The target was a type II toxin-antitoxin system RelE/ParE family toxin from Parabacteroides.

Target sequence: MTIKWSKSAKKDLDNIYDFYSNHSEMLATKIYNSLIDDADRLLQFPFMAPKELLLTDEAKEYRSLISNKHYKIIYYVKRNTIRIAAVWDCRQNTKRLKKLFNH

Starting nanobody (VHH), numbered sequentially along the chain: QVQLVESGGGMVQPGGSLRLSCAASGFTFSDYIMSWVRRAPGKGPEWVSDIYRSGNTKWYADSVKGRFTISRDNAKNTLYLQMNSLKPEDTALYYCARALGGRRGKARHWGQGTQVTVSS

Modelled complex:
Amino acid sequence: MTIKWSKSAKKDLDNIYDFYSNHSEMLATKIYNSLIDDADRLLQFPFMAPKELLLTDEAKEYRSLISNKHYKIIYYVKRNTIRIAAVWDCRQNTKRLKKLFNH
Amino acid sequence: QVQLVESGGGMVQPGGSLRLSCAASGFTFSDYIMSWVRRAPGKGPEWVSDIYRSGNTKWYADSVKGRFTISRDNAKNTLYLQMNSLKPEDTALYYCARALGGRRGKARHWGQGTQVTVSS
Repeated sequence: MTIKWSKSAKKDLDNIYDFYSNHSEMLATKIYNSLIDDADRLLQFPFMAPKELLLTDEAKEYRSLISNKHYKIIYYVKRNTIRIAAVWDCRQNTKRLKKLFNH
Repeated sequence: QVQLVESGGGMVQPGGSLRLSCAASGFTFSDYIMSWVRRAPGKGPEWVSDIYRSGNTKWYADSVKGRFTISRDNAKNTLYLQMNSLKPEDTALYYCARALGGRRGKARHWGQGTQVTVSS
């Protein structure tokens, strides 16, 4: 079982780090590490997070793991790989979440 | 005191392979994101790869993706870079770096480097 972060999910991590680093580099580091640590738990429990019902894709069954109270780590499992598709701020409108995956 | 010692460089022909090592001491190795960075002749530093503290998440520069594999052994305090299908443009001094918390690798400490030369 391996874990891979998409380009979009990697950019989400970078954006989250940059947002907090303007205030505190220590806080940004803590949140960045916590997001990746939470995703690494999926290696032991790939299906621990519930299905993300707002996202429908015939080829992919998205799940969302809550991290740091208000982030969703959105992922799917394909064969022996956990694929992280996005890191989403739960406080945003769910319409925007659907829009990110509309293509 | 923090020490990073790179080794495993050398001369190889194009298409060859090398495995670099970085021995770490003076800090809790398993707590840090580790990086490989290279400096080619006449050029500035180029990020090559990052590996997360757990060793489970890895990132690569596009120029090396599919050819290089980063790994770590937290029990041995050692970082590795397996370099396959080497090209002349991979010729550089390769550095091991300890990053402060972020994926972008705000490196606080660097080793002395190990020279990799790829030529006919």

All structures and binding outcomes came from computed models of the complex, not from measurement.

## Candidate 1

The replacement Asn56→Gly removed a CDR2 side chain that had rested against target Leu43. Predicted affinity increased, and this candidate became the current lead. Gly56 only grazed the target, but binder Thr57 gained hydrogen bonds to target Trp5 and Asp40, and binder Trp59 now packed against Trp5. Binder Ile33 eased away from target Tyr32. Removing the side chain probably let the loop settle so that its neighbors fitted better.

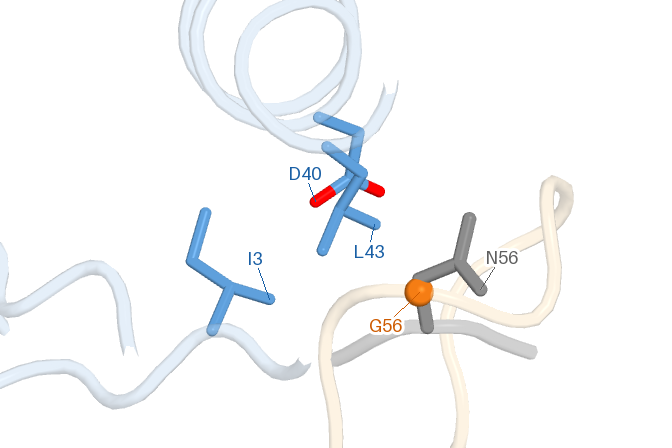
Asn56→Gly, with the old side chain gray, the new residue orange, and target Ile3, Asp40 and Leu43 blue. The close-ups each come from a single predicted structure, whose polar contacts are dashed; some don't hold up in repeat predictions, and the text doesn't count them.

## Candidate 2

Arg53→His changed a CDR2 residue that lay against target Asn33 and formed a salt bridge with Asp37. Predicted binding was greatly reduced, and the nanobody could not be placed reliably. Histidine, shorter and mostly neutral, was probably a poor partner for the aspartate.

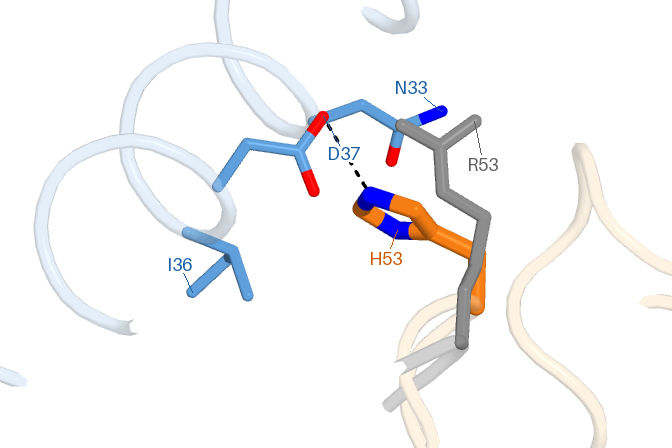
Arg53→His beside target Asn33, Ile36 and Asp37.

## Candidate 3

Ile33→Leu/Arg53→Tyr altered both the arginine paired with target Asp37 and a CDR1 residue that brushed target Tyr32 and Asn33. The candidate ranked far lower than the current lead, with no dependable model of the complex. Loss of the positive charge would fit both results at position 53, although the leucine may have contributed.

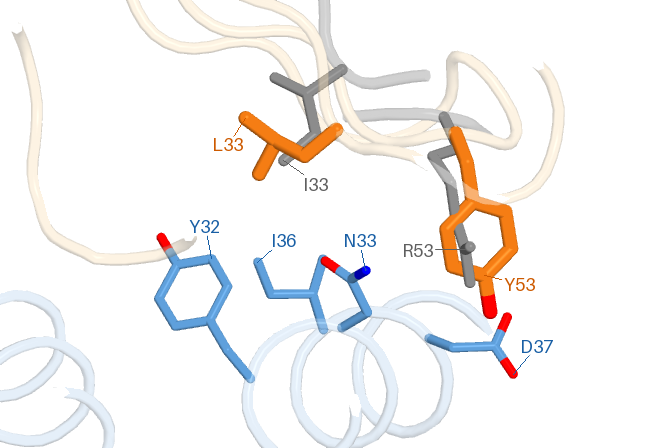
Ile33→Leu/Arg53→Tyr with target Tyr32, Asn33, Ile36 and Asp37.

## Candidate 4

In Trp59→Gly/Gly102→Trp, the original CDR2 tryptophan had covered target Trp5, Lys10, Leu13 and Ile36, while the CDR3 glycine's backbone had hydrogen-bonded to target Tyr32. The pair was computed to be highly unfavorable and left the binding geometry uncertain. Stripping one patch of its aromatic partner, crowding the other, or both could have been responsible.

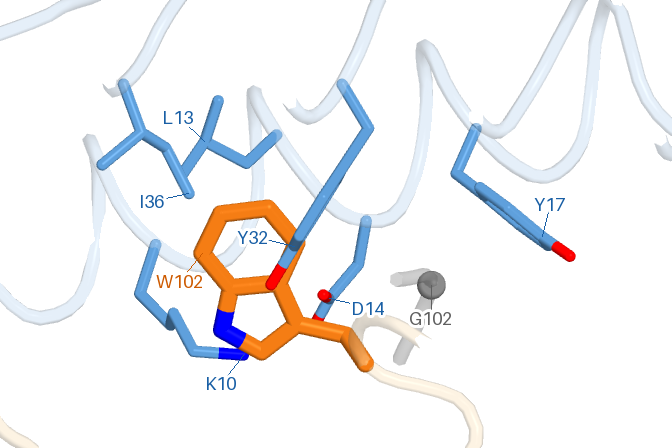
Gly102→Trp overlaid on the earlier design's pose, near target Leu13, Asp14, Tyr17 and Tyr32.

## Candidate 5

Tyr52→Asn replaced a CDR2 ring that lay across target Asn33, Ile36 and Asp37, hydrogen-bonding to the Asn33 backbone and to Asp37. Predicted affinity decreased sharply, and no trustworthy arrangement emerged. Asparagine can form hydrogen bonds, but it presumably lacked the reach and flat surface to cover this stretch of helix.

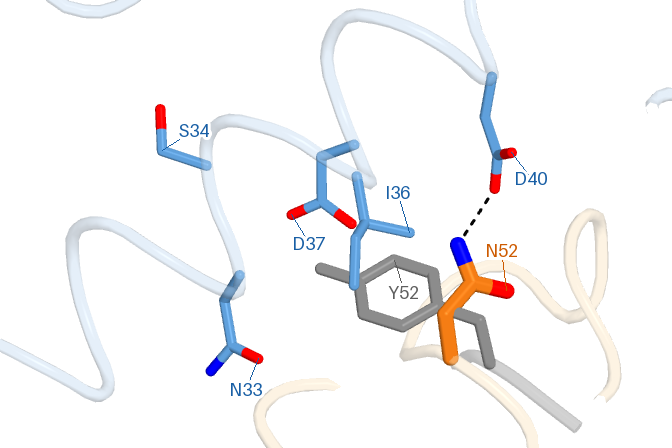
Tyr52→Asn facing target Asn33, Ile36, Asp37 and Asp40.

## Candidate 6

Trp59→Glu put an acid in place of the ring touching target Trp5, Lys10, Leu13 and Ile36. It ranked much lower, and its contacts could not be assigned with confidence. Despite the nearby lysine, this patch was largely nonpolar and probably suited a carboxylate poorly.

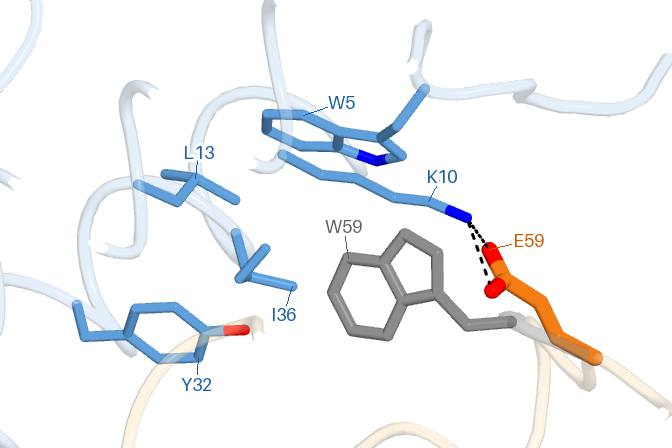
Trp59→Glu among target Trp5, Lys10, Leu13 and Ile36.

## Candidate 7

Ile33→Trp/Lys106→Arg/Arg108→Asp combined one CDR1 and two CDR3 replacements. Binder Ile33 had only skimmed target Tyr32 and Asn33, and the other two had no lasting contacts. Predicted binding was greatly improved, and all three were carried into the current lead.

Trp33 packed against target Tyr32 and Ile36 and hydrogen-bonded to Asn33. Arg106 hydrogen-bonded to target Tyr17 and Thr29, while Asp108 found no steady partner. Elsewhere, binder Trp59 reached target Tyr32, binder Tyr52 lost its bond to target Asp37, and framework Lys65 approached the like-charged target Lys10. The larger ring plausibly filled space that isoleucine had left open, but its share of the gain was not isolated.

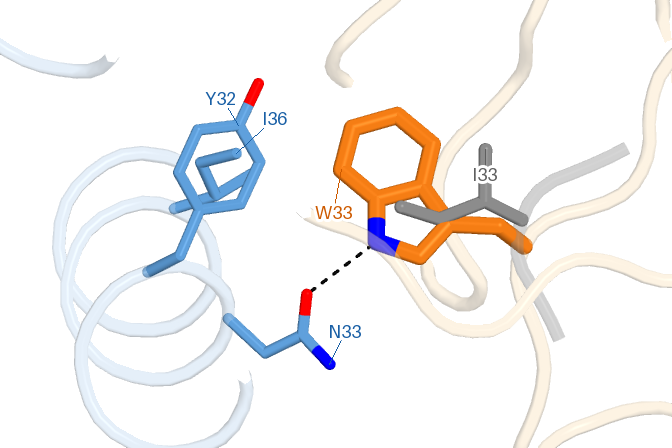
Ile33→Trp with target Tyr32, Asn33 and Ile36.

## Candidate 8

Tyr52→Leu/Leu100→Val changed two residues hydrogen-bonded to target Asn33, with Leu100 in CDR3 doing so through its backbone. The result was computed to be strongly unfavorable, without a credible docked structure. Leucine lacked the tyrosine's ring and hydroxyl, and the β-branched valine may also have disturbed the CDR3 backbone.

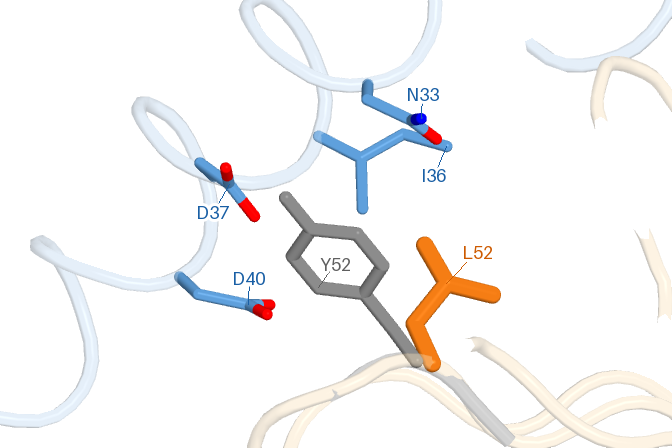
Tyr52→Leu near target Asn33, Ile36, Asp37 and Asp40.

## Candidate 9

Trp33→Leu/Trp59→Ile exchanged two rings that shared target Tyr32 and Ile36, with Trp59 also reaching target Lys10 and Leu13. Predicted affinity decreased steeply. Leu33 held no stable contact, and Ile59 merely brushed target Tyr32. These aliphatic side chains seemed too small to span the surface, so hydrophobicity alone was apparently insufficient.

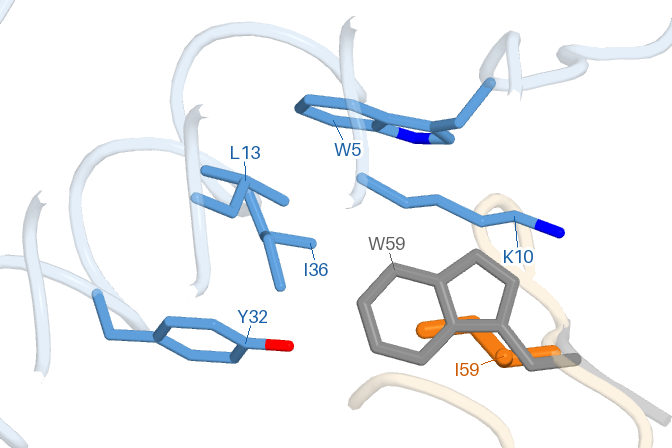
Trp59→Ile with target Trp5, Lys10, Leu13, Tyr32 and Ile36.

## Candidate 10

Tyr52→Val shortened the side chain lying along target Asn33, Ile36 and Asp37. The candidate ranked far below the current lead, and its position on the target was unresolved. Valine could not supply the hydroxyl's hydrogen bond and probably covered much less of the helix.

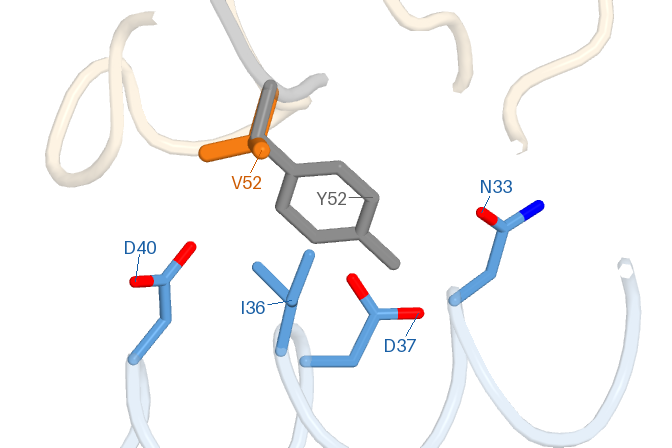
Tyr52→Val beside target Asn33, Ile36, Asp37 and Asp40.

## Candidate 11

Trp59→Phe/Gly101→Thr changed the ring contacting target Lys10, Leu13, Tyr32 and Ile36, along with a CDR3 glycine that lightly touched target Thr29, Tyr32 and Asn33. The pair was computed to be favorable and entered the current lead.

Phe59 sat against target Trp5 and Lys10, and Thr101 against target Tyr17, Thr29 and Tyr32. Binder Arg103 gained a salt bridge to target Asp14 and packing with Tyr32. Closer engagement of CDR3 was a likely reason, though this candidate alone could not separate the two replacements.

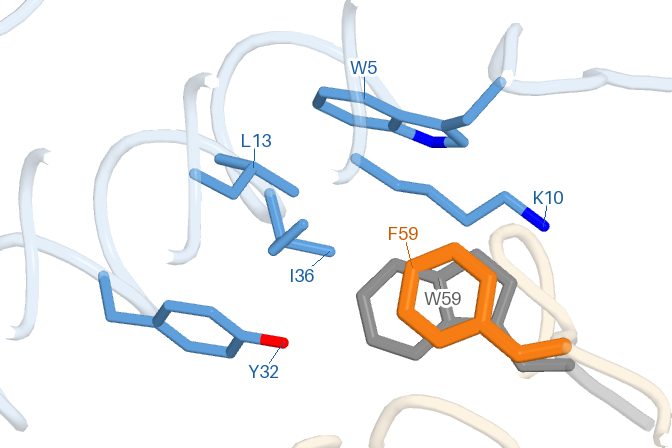
Trp59→Phe among target Trp5, Lys10, Leu13, Tyr32 and Ile36.

## Candidate 12

Ser54→His/Thr57→Leu/Thr101→Phe enlarged three small polar residues. In CDR2, Ser54 had hydrogen-bonded to target Asp40, and Thr57 to both Trp5 and Asp40. Thr101 had touched target Tyr17, Thr29 and Tyr32. Predicted binding was severely reduced, and the model was too uncertain to show contacts. Lost hydroxyl bonds and added bulk were both plausible causes.

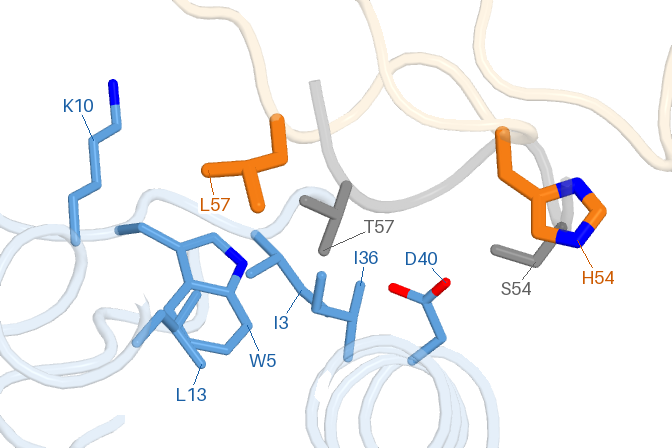
Ser54→His/Thr57→Leu near target Ile3, Trp5, Ile36 and Asp40.

## Candidate 13

Tyr52→Asn/Gly56→Arg/Thr101→Tyr altered the ring on target Asn33, Ile36 and Asp37, the glycine near target Leu43, and the threonine on target Tyr17, Thr29 and Tyr32. This combination ranked far lower.

Asn52 touched target Ile36 and bonded to Asp40 but let go of Asn33 and Asp37, while Tyr101 missed target Thr29. Arg56 lay against target Asp40 and Leu43, and binder Thr57 lost its hold on target Trp5 and its backbone bond to Asp40. Besides the loss of Tyr52, restoring a side chain at 56 may have undone the fit seen in candidate 1.

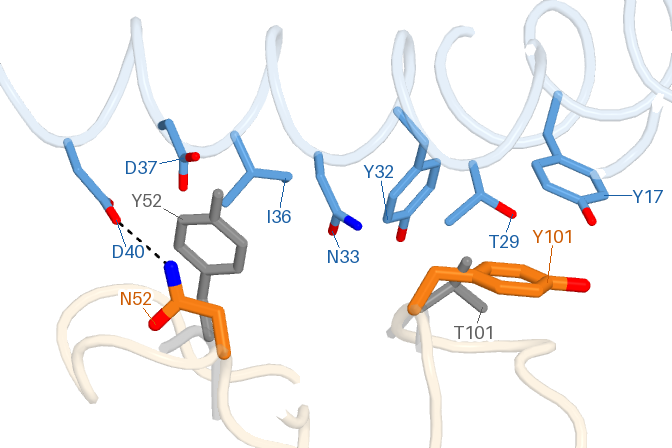
Tyr52→Asn/Thr101→Tyr with target Tyr17, Tyr32, Asn33, Ile36 and Asp40.

## Candidate 14

Phe59→Trp/Arg103→Phe replaced the ring on target Trp5 and Lys10, plus a CDR3 arginine that formed salt bridges with target Asp14 and Asp18 and leaned on Tyr17 and Tyr32. Predicted affinity decreased. Trp59 additionally reached target Leu13 and Ile36, and Phe103 rested on target Asp14 and Tyr32. Losing the charge probably cost more than was recovered when binder Arg104 paired with target Asp18.

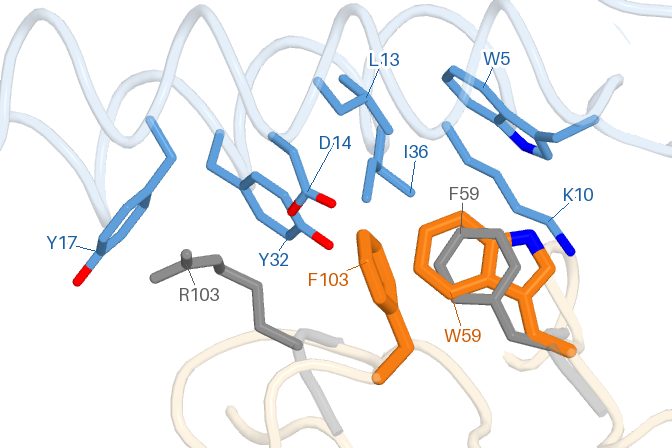
Phe59→Trp/Arg103→Phe with target Trp5, Lys10, Asp14, Tyr17 and Tyr32.

## Candidate 15

Tyr52→Lys placed a flexible, charged chain where the ring had met target Asn33, Ile36 and Asp37. It was computed to be very unfavorable, and no convincing complex formed in the model. Any attraction to the nearby aspartates apparently could not make up for the tyrosine's packing and hydrogen bond.

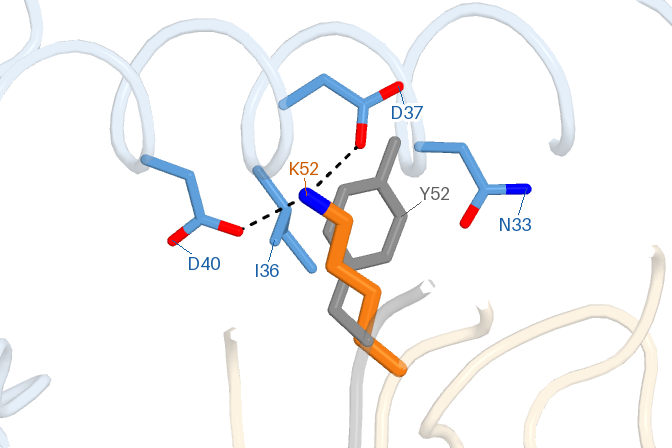
Tyr52→Lys facing target Asn33, Ile36, Asp37 and Asp40.

## Candidate 16

Trp33→Met/Phe59→Val removed one ring from target Tyr32, Asn33 and Ile36 and another from target Trp5 and Lys10. Predicted binding was much reduced. Met33 touched only target Asn33, and Val59 scarcely reached target Lys10. Binder Tyr52 also lost contact with target Asn33 and Asp37, suggesting that the rings had helped seat it. New links from binder Arg106 to target Tyr17 and Glu25 did not compensate.

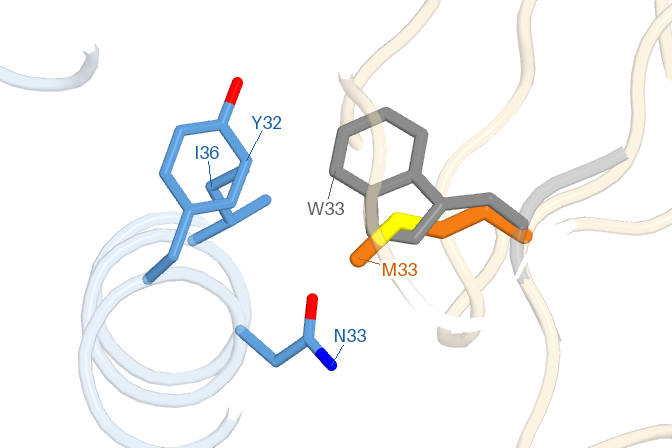
Trp33→Met beside target Tyr32, Asn33 and Ile36.

## Candidate 17

Phe59→Trp alone enlarged the ring on target Trp5 and Lys10. Predicted binding was essentially unchanged, and the current lead kept Phe59. Tryptophan retained both contacts and added target Leu13, so either ring seemed adequate. This pointed to Thr101 as the likely source of the gain in candidate 11, and to the loss of Arg103 as the cost in candidate 14.

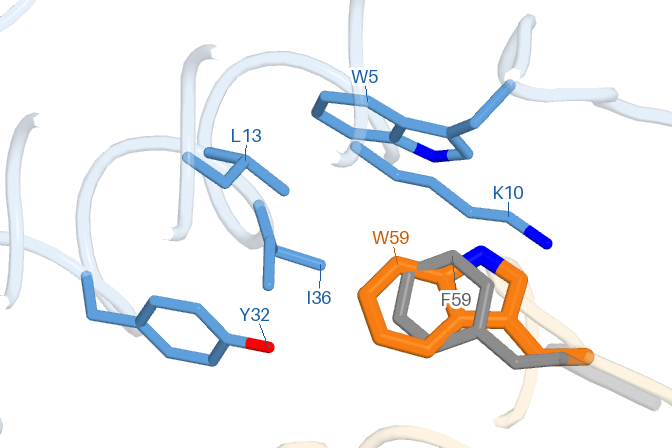
Phe59→Trp near target Trp5, Lys10 and Leu13.

## Candidate 18

Tyr52→Val/Phe59→Trp repeated that exchange at target Trp5 and Lys10 while shortening the residue on target Asn33, Ile36 and Asp37. The candidate ranked far lower. Trp59 kept the phenylalanine's contacts, but Val52 reached only target Ile36, and binder Thr57 lost its hydrogen bond to target Trp5 and its backbone bond to Asp40. Since Phe59→Trp had been neutral alone, the valine was the probable cause.

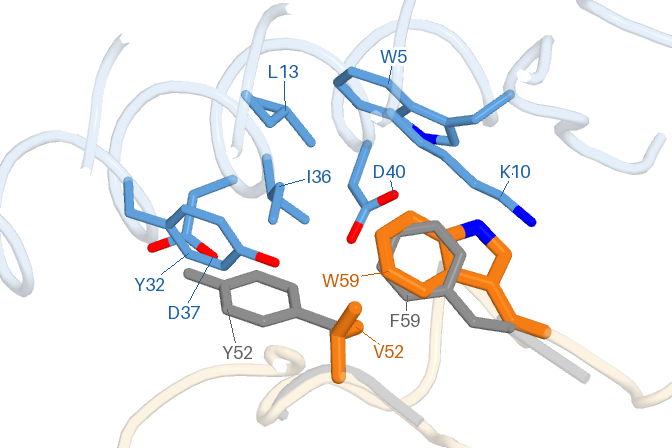
Tyr52→Val/Phe59→Trp with target Trp5, Lys10, Ile36, Asp37 and Asp40.

## Final design and target preferences

Candidate 11 was the best overall, ranking far higher than the start with a confidently predicted interface. It carried Ile33→Trp/Asn56→Gly/Trp59→Phe/Gly101→Thr/Lys106→Arg/Arg108→Asp.

Final sequence: QVQLVESGGGMVQPGGSLRLSCAASGFTFSDYWMSWVRRAPGKGPEWVSDIYRSGGTKFYADSVKGRFTISRDNAKNTLYLQMNSLKPEDTALYYCARALTGRRGRADHWGQGTQVTVSS

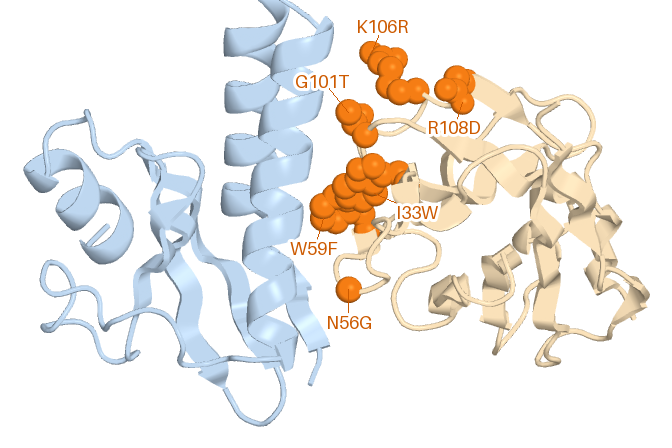
The final complex, with the target pale blue, the binder pale orange and side chains that differ from the start as orange spheres.

The predictions favored an aromatic core on the binder: Trp33 and Tyr52 against the target helix bearing Tyr32, Asn33, Ile36 and Asp37, and phenylalanine or tryptophan at 59 against target Trp5 and Lys10. Around it they favored small residues, with Ser54 and Thr57 hydrogen-bonding to target Asp40, Gly56 apparently letting that loop settle, and Thr101 fitting against target Tyr17, Thr29 and Tyr32. Arginine suited position 103, opposite target Asp14 and Asp18. It was also preferred at 53 in early candidates, although its salt bridge to target Asp37 was not among the final contacts.

The predictions disfavored every candidate that replaced Tyr52, put a nonaromatic residue at 59 or removed either arginine. Shrinking Trp33 and adding bulk at 54, 56, 57 or beyond threonine at 101 also looked best avoided, though those replacements were assessed only in combination with others.